# Side-chain changes in a minibinder against a Flavobterium lipocalin-like protein

The starting design was a helical minibinder of 63 residues, seated with its first and third helices against an aromatic surface of a lipocalin-like domain-containing protein from Flavobacterium. All structures and binding effects described here were computed, not measured, and may be mistaken.

Target sequence: MVLSLFTFANCKNNQDKILGGTWSIKEIRVNQKNFLPFLYVNTFGFHCEDKSAWFHASYFFESDKLANWEVVENNGIFDSIKIKSKIKIYNDSFKIKITKSTESEQLHLIMESKNVYISAYKIVDDY

Starting design: GPTIAEEIDALALLVDDDEDKDFVKKLKEYYEEVKGIEKNSEALVNKIRNMVKDYQKKKKEEQ

Here is the predicted structure of the unmutated complex.
């Protein structure tokens, strides 16, 4: 059976399912400098079904609601995410770490590229 | 929080090429020149926002 899997979101992939949703940024550094004060809205999101993403940036910079993302695995290990966005700080490949608090069950995401560090917590699941 | 001048400078971190960075530099020069003349600061800020929006739209259409 030849399926057009390339036209469907990969929602049943456990890694994609964990990343899907809305994340609240707690810390963002760009070139080692705190960028959080410049963010107009401190959230971003991944949509699992169609692999779209949305990002906000600074007060004067238009949001990107048409970004895309893809998990890239090395040796079968959940390792990085490639993001395509018109906003330079997100338009990169990021090493990722996801942890879950045993006390709050809150998911914590660390994303790191060459120039950008982001620490965020999930606030809304992707439904 | 950041000043308007600092917000304009931060735009250079959000773009990739020299044309965009040159736009940001010229936008800041415009703001600095006009802020002492224009008495309606809300109107000036909105004009800056629209200039960036229009620039981004033009760049998107060229690509």
């Amino acid at each position: 059976m030849v399926l057009s899997l390339f036209t469907f979101a990969n929602c049943k992939n456990n890694q994609d399912k964990i990343l899907g949703g809305t994340w609240s940024i707690k810390e963002i550094r760009v070139n080692q400098k705190n960028f959080l004060p410049f963010l107009y809205v401190n959230t971003f999101g991944f949509h699992c079904e169609d692999k779209s993403a949305w990002f906000h940036a600074s007060y004067f910079f238009e949001s990107d609601k048409l970004a895309n993302w893809e998990v890239v695995e090395n040796n079968g290990i959940f390792d990085s995410i490639k993001i395509k966005s018109k906003i330079k700080i997100y338009n990169d490949s990021f090493k990722i770490k996801i942890t879950k608090s045993t006390e709050s069950e809150q998911l914590h995401l660390i994303m790191e590229s060459k120039n950008v560090y982001i620490s965020a917590y999930k606030i809304v699941d992707d439904y | 929080g950041p000043t308007i001048a600092e917000e304009i400078d931060a735009l250079a971190l959000l773009v990739d090429d020299d044309e965009d960075k040159d736009f940001v530099k010229k936008l800041k020069e415009y703001y600095e020149e006009v802020k002492g003349i224009e008495k309606n600061s809300e109107a000036l800020v909105n004009k800056i926002r629209n200039m960036v929006k229009d620039y981004q739209k033009k760049k998107k259409e060229e690509q």

On helix 1, the binder's Ile4, Glu7, Ile8 and Leu11 gathered around target Phe60, joined from helix 3 by Val45, Ile48, Arg49 and Val52. Binder Leu14 lay among target Phe35, Phe61, Ile89 and their neighbours, its backbone hydrogen-bonded to that of target Lys88. Binder Pro2 and Ala10 rested against target Phe38.

1. With glutamine in place of Glu6 and methionine in place of Leu11, computed binding went down relative to the starting design. Binder Glu6 had only grazed target Phe38, whereas Leu11 had lain against target Phe60 and Phe61. Flexible methionine may have fitted those rings less well, but the mutant had no reliable placement to confirm this.

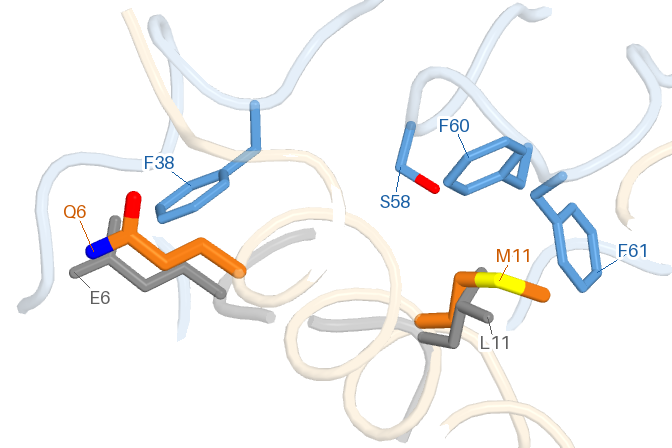
Methionine in place of Leu11 and glutamine in place of Glu6 near target Phe38, Phe60 and Phe61, with old side chains gray, new ones orange and target residues blue. Here and below, any dashes link polar atoms that lie close in one sampled model; the text follows the consensus of the predictions, so the two can differ.

2. Glutamate in place of Ile8 and glycine in place of Ala10 made a mutant far inferior by the score. The original residues had touched target Phe60 and Phe38, respectively. The new binding geometry was uncertain, but charge is costly in a hydrophobic cluster, and glycine tends to loosen a helix.

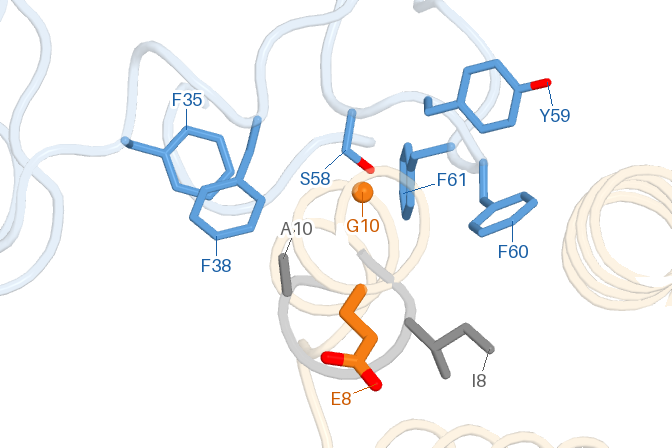
Glycine in place of Ala10 and glutamate in place of Ile8, overlaid on the earlier pose near target Phe38 and Phe60.

3. Tryptophan in place of Glu7, alanine in place of Leu14 and arginine in place of Gln56 sent computed binding sharply down. No dependable complex emerged. Alanine probably left much of leucine's hydrophobic site empty, although Glu7's contact with target Phe60 and Gln56's hydrogen bond to the backbone of target Glu62 were also at stake.

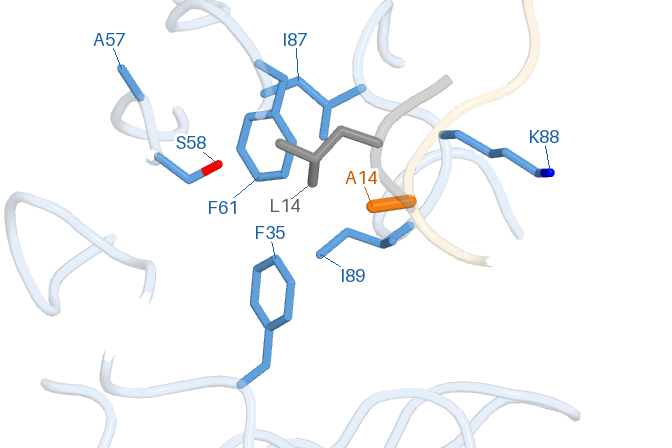
Alanine in place of Leu14, with target Phe35, Phe61, Lys88 and Ile89.

4. Glutamine in place of Glu7 and valine in place of Ala10 sent computed binding sharply up. Binder Gln7 kept the contact with target Phe60 and added Tyr59, while Val10 reached target Phe35 as well as Phe38. Removing a charge and enlarging a nonpolar side chain both plausibly suited this aromatic surface, though their effects were not separated. This mutant became the current lead.

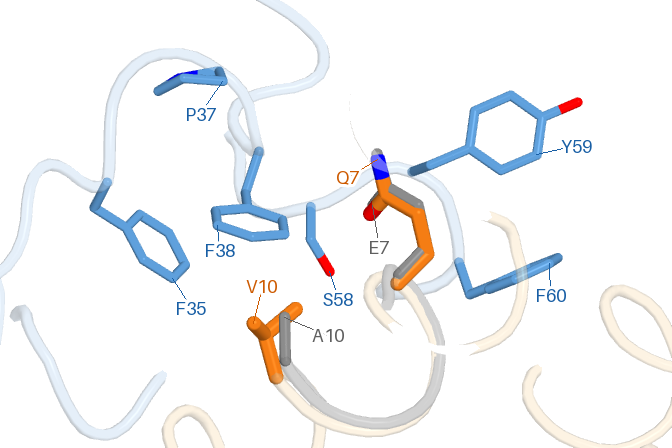
Glutamine in place of Glu7 and valine in place of Ala10, with target Phe35, Phe38, Tyr59 and Phe60.

5. A mutant with isoleucine in place of Leu13 and phenylalanine in place of Leu14 scored far below the current lead. Binder Leu13 had met target Phe35, and Leu14 had fitted against target Phe61 and Ile89. The mutant could not be placed with confidence; since both replacements were hydrophobic, shape was the likelier difficulty.

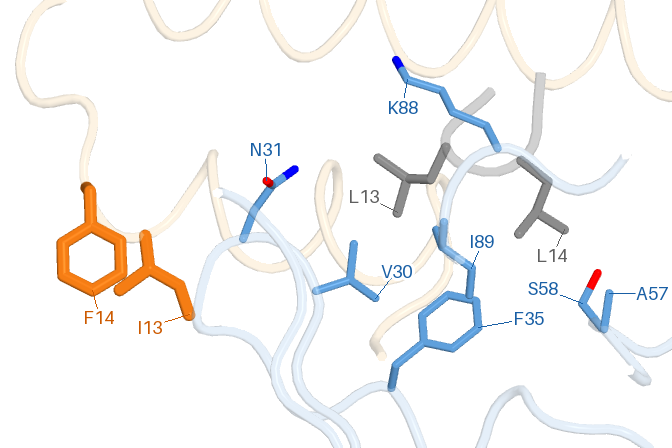
Phenylalanine in place of Leu14 and isoleucine in place of Leu13, overlaid on the earlier pose near target Phe35 and Ile89.

6. With isoleucine in place of Val45 and glycine in place of Arg49, computed binding fell steeply. Both helix 3 residues had contacted target Tyr59 and Phe60, and the arginine had hydrogen-bonded to the tyrosine. The new arrangement was unresolved, but glycine had no side chain with which to replace those interactions.

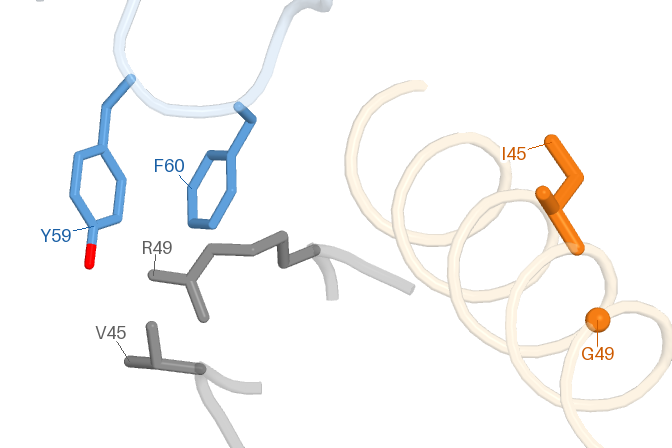
Glycine in place of Arg49 and isoleucine in place of Val45, overlaid on the earlier pose near target Tyr59 and Phe60.

7. Leucine in place of Pro2, together with glutamine in place of Leu11, was far inferior by the score. The proline had rested on target Pro37 and Phe38. A polar amide at binder position 11 may have been poorly tolerated beside target Phe60 and Phe61, though no trustworthy structure was available to check.

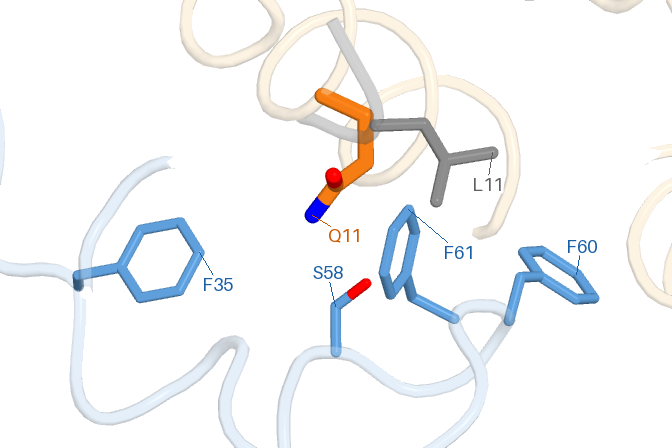
Glutamine in place of Leu11, overlaid on the earlier pose near target Phe60 and Phe61.

8. Valine in place of both Leu11 and Leu13 lowered computed binding. Binder Val11 still reached target Phe61 but no longer Phe60. Val13 lost target Phe35 and only brushed target Val30, Lys88 and Ile89. The shorter side chains apparently covered the aromatic surface less fully.

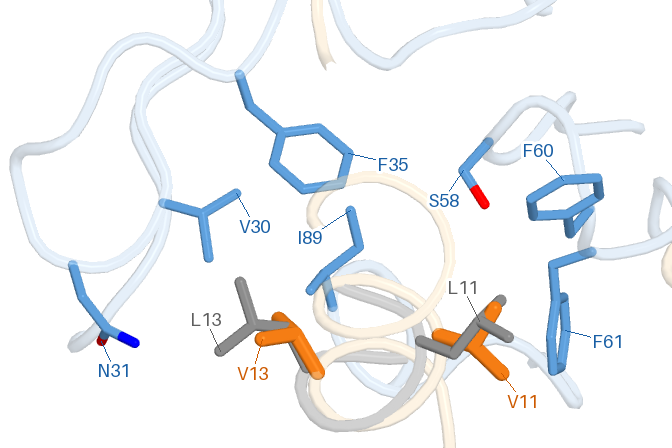
Valine in place of Leu11 and Leu13, with target Val30, Phe35, Phe60 and Phe61.

9. Glutamine in place of Glu6, together with arginine in place of Lys60, was superior by the score. Binder position 6 touched target Phe38 both before and after. The lysine had made no lasting contact, but the arginine formed a salt bridge with target Glu62, despite the nearby positive charge of target Lys86. That bridge was a plausible source of the gain, although neither mutation was tested alone. Both were carried into the current lead.

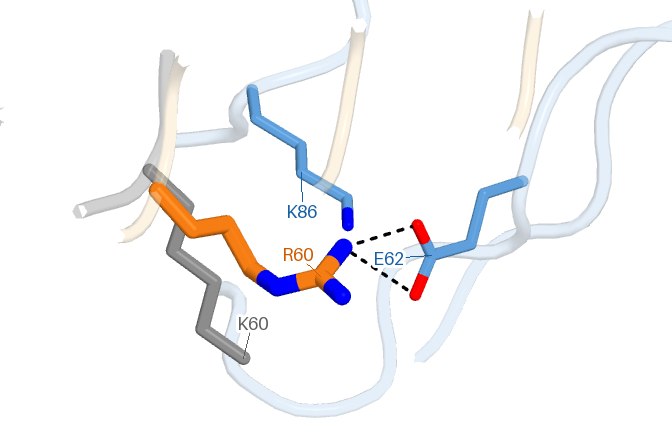
Arginine in place of Lys60, with target Glu62 and Lys86.

10. With phenylalanine in place of Gln7 and isoleucine in place of Leu14, computed binding dropped far below that of the current lead. Binder Gln7 had lain along target Tyr59 and Phe60, and Leu14 against target Phe61 and Ile89. The mutant's position was uncertain; either the bulky ring or isoleucine's branch close to the backbone could have disturbed the fit.

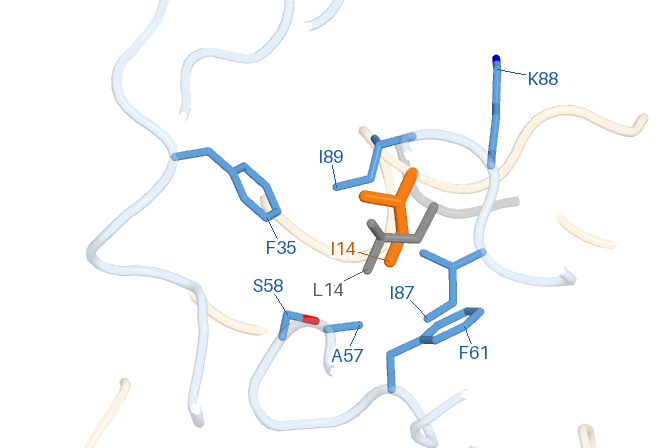
Isoleucine in place of Leu14, overlaid on the earlier pose near target Phe61, Lys88 and Ile89.

11. Phenylalanine in place of Pro2, isoleucine in place of Leu11 and leucine in place of Ile48 gave a much inferior score. Between them, the original residues had covered target Pro37, Phe38, Phe60 and Phe61. No convincing complex was predicted, and the contacts did not reveal which mutation was responsible.

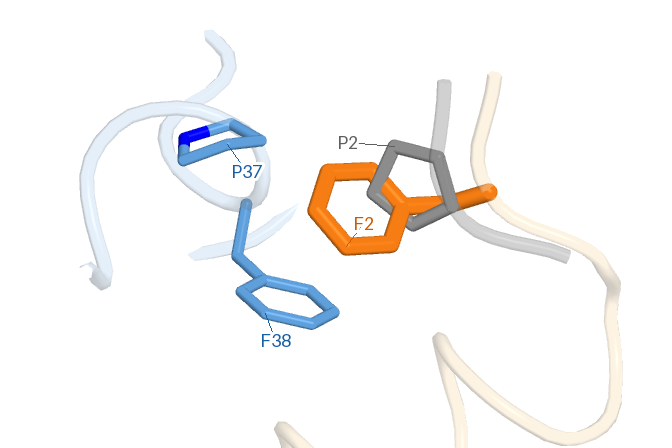
Phenylalanine in place of Pro2, overlaid on the earlier pose near target Pro37 and Phe38.

12. The next mutant carried glutamine in place of Ile8, isoleucine in place of Leu11 and alanine in place of Arg49, and its computed binding went down greatly. All three positions had bordered target Phe60. The new contacts could not be assigned, but added polarity and a truncated arginine probably weakened that enclosure and removed the hydrogen bond to target Tyr59.

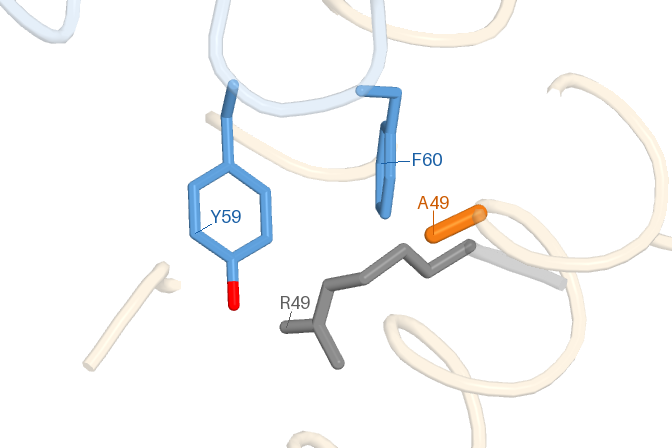
Alanine in place of Arg49, overlaid on the earlier pose near target Tyr59 and Phe60.

13. With asparagine in place of Ala12, phenylalanine in place of Ile48 and leucine in place of Met51, computed binding went up. Binder Phe48 kept the contact with target Phe60, perhaps benefiting from the pairing of two rings. Positions 12 and 51 had lacked stable contacts; Asn12 now grazed target Lys88, while Leu51 still had none. Elsewhere, binder Leu13 gained target Val30, and Arg49 added a hydrogen bond to the backbone of target Tyr59. In exchange, binder Gln7 lost target Tyr59, and Leu11 and Val45 lost target Phe60. No single mutation could be credited, and all three entered the current lead.

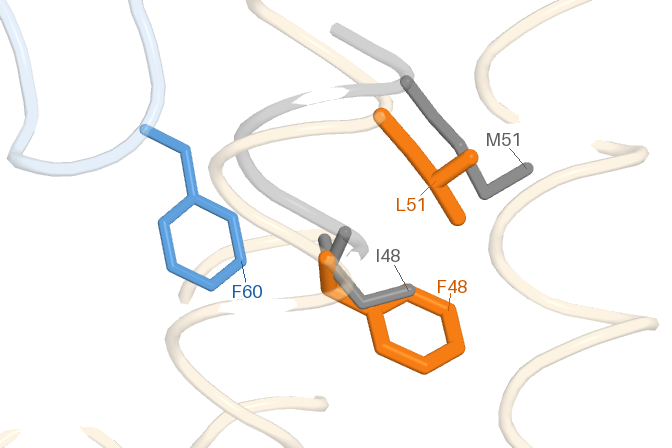
Phenylalanine in place of Ile48 and leucine in place of Met51, with target Phe60.

14. Valine in place of Ile8 and phenylalanine in place of Leu14 left the mutant far inferior to the current lead by the score. Its placement was unreliable. Valine may have fallen short of target Phe60, or phenylalanine may have crowded the space that leucine had occupied beside target Phe61 and Ile89.

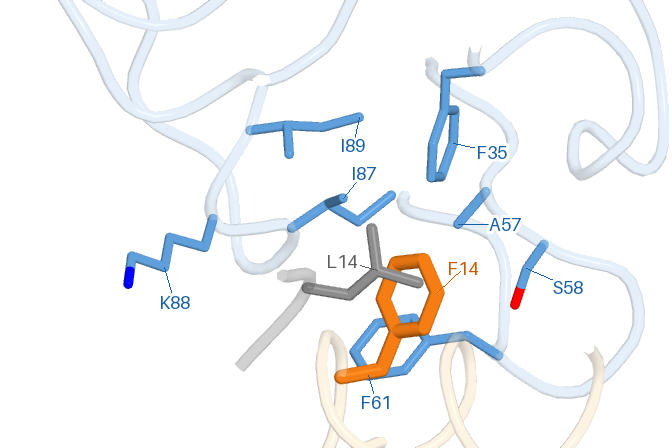
Phenylalanine in place of Leu14, overlaid on the earlier pose near target Phe35, Phe61 and Ile89.

15. Phenylalanine in place of both Asn12 and Leu13, with methionine in place of Arg60, greatly reduced computed binding. No clear binding mode was found. Methionine could not preserve the salt bridge to target Glu62, and the new rings may have been too large where asparagine had skimmed target Lys88 and leucine had met target Val30 and Phe35.

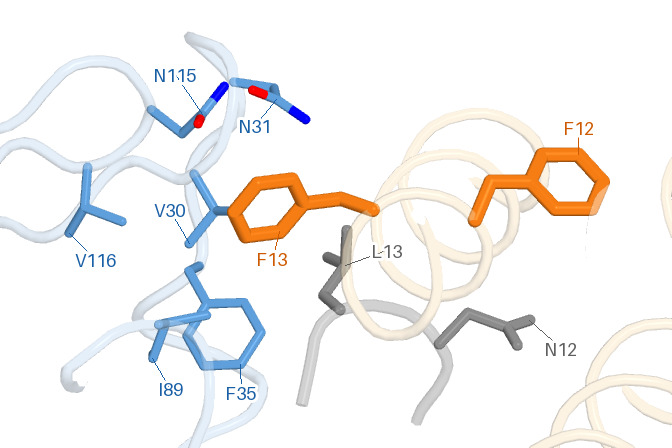
Phenylalanine in place of Leu13 and Asn12, with target Val30, Phe35 and Ile89.

16. A mutant with methionine in place of Ile4 and valine in place of Asn12 was much inferior by the score. Binder Ile4 had flanked target Phe60, while Asn12 had scarcely reached target Lys88. Altered packing at position 4 was one possibility, but without a dependable structure the contacts did not explain so large a loss.

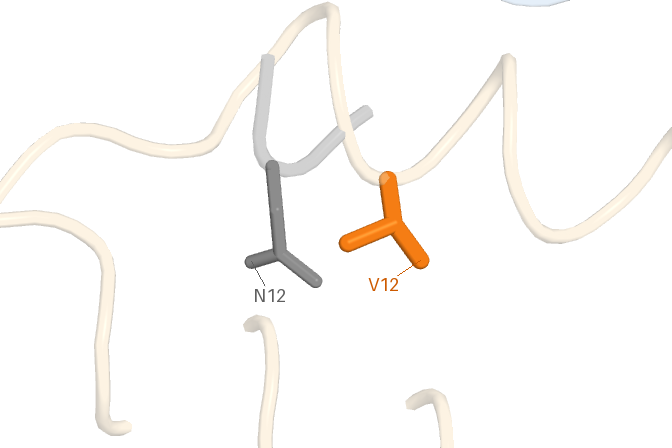
Valine in place of Asn12, overlaid on the earlier pose, with no target residue close enough to be drawn.

17. With phenylalanine in place of Leu14, tyrosine in place of Lys53 and alanine in place of Gln56, computed binding fell heavily. Binder Lys53 had held no steady contact, but Gln56 had touched target Phe61 and hydrogen-bonded to the backbone of target Glu62. The mutant's orientation was doubtful. Alanine presumably forfeited that bond, and phenylalanine at position 14 again accompanied a large loss, though it was never tested alone.

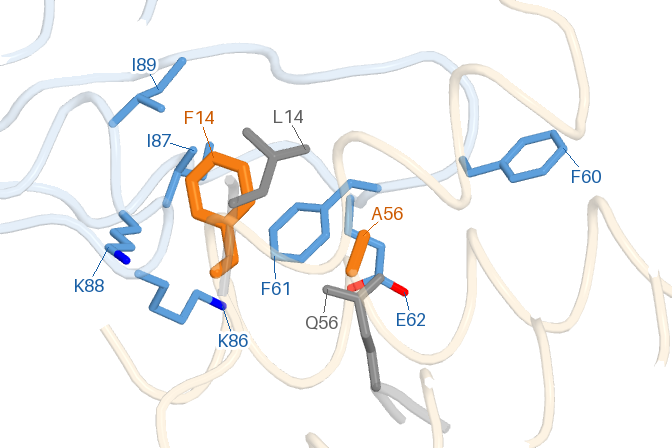
Phenylalanine in place of Leu14 and alanine in place of Gln56, overlaid on the earlier pose near target Phe61, Glu62 and Ile89.

The best design overall was mutant 13, which carried Gln6, Gln7, Val10, Asn12, Phe48, Leu51 and Arg60. It was far superior to the starting design by the score, and its interface was predicted with confidence.

Final design: GPTIAQQIDVLNLLVDDDEDKDFVKKLKEYYEEVKGIEKNSEALVNKFRNLVKDYQKKKREEQ

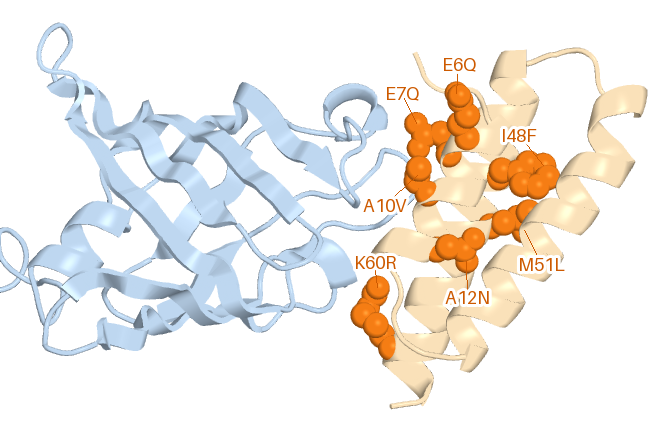
The whole final complex, with the target pale blue, the binder pale orange and side chains that differ from the start as orange spheres.

The predictions favored a binder that enclosed target Phe60 with hydrophobic side chains, supplied by Ile4, Ile8, Phe48 and Val52, with neutral Gln7 alongside. Binder Pro2 and Val10 covered the patch around target Phe38. Leucine was retained at binder positions 11, 13 and 14, collectively facing target Val30, Phe35, Phe61 and Ile89; every mutant that replaced one of them scored lower, although always in company with other mutations. On helix 3, the favored polar residues were long hydrogen-bond donors: Arg49 for target Tyr59, and Gln56 and Arg60 for target Glu62. The combinations tested argued against a polar residue at binder position 8 or 11, glycine in the contacting helices, shortening Arg49, and changing the size or branching of Leu14.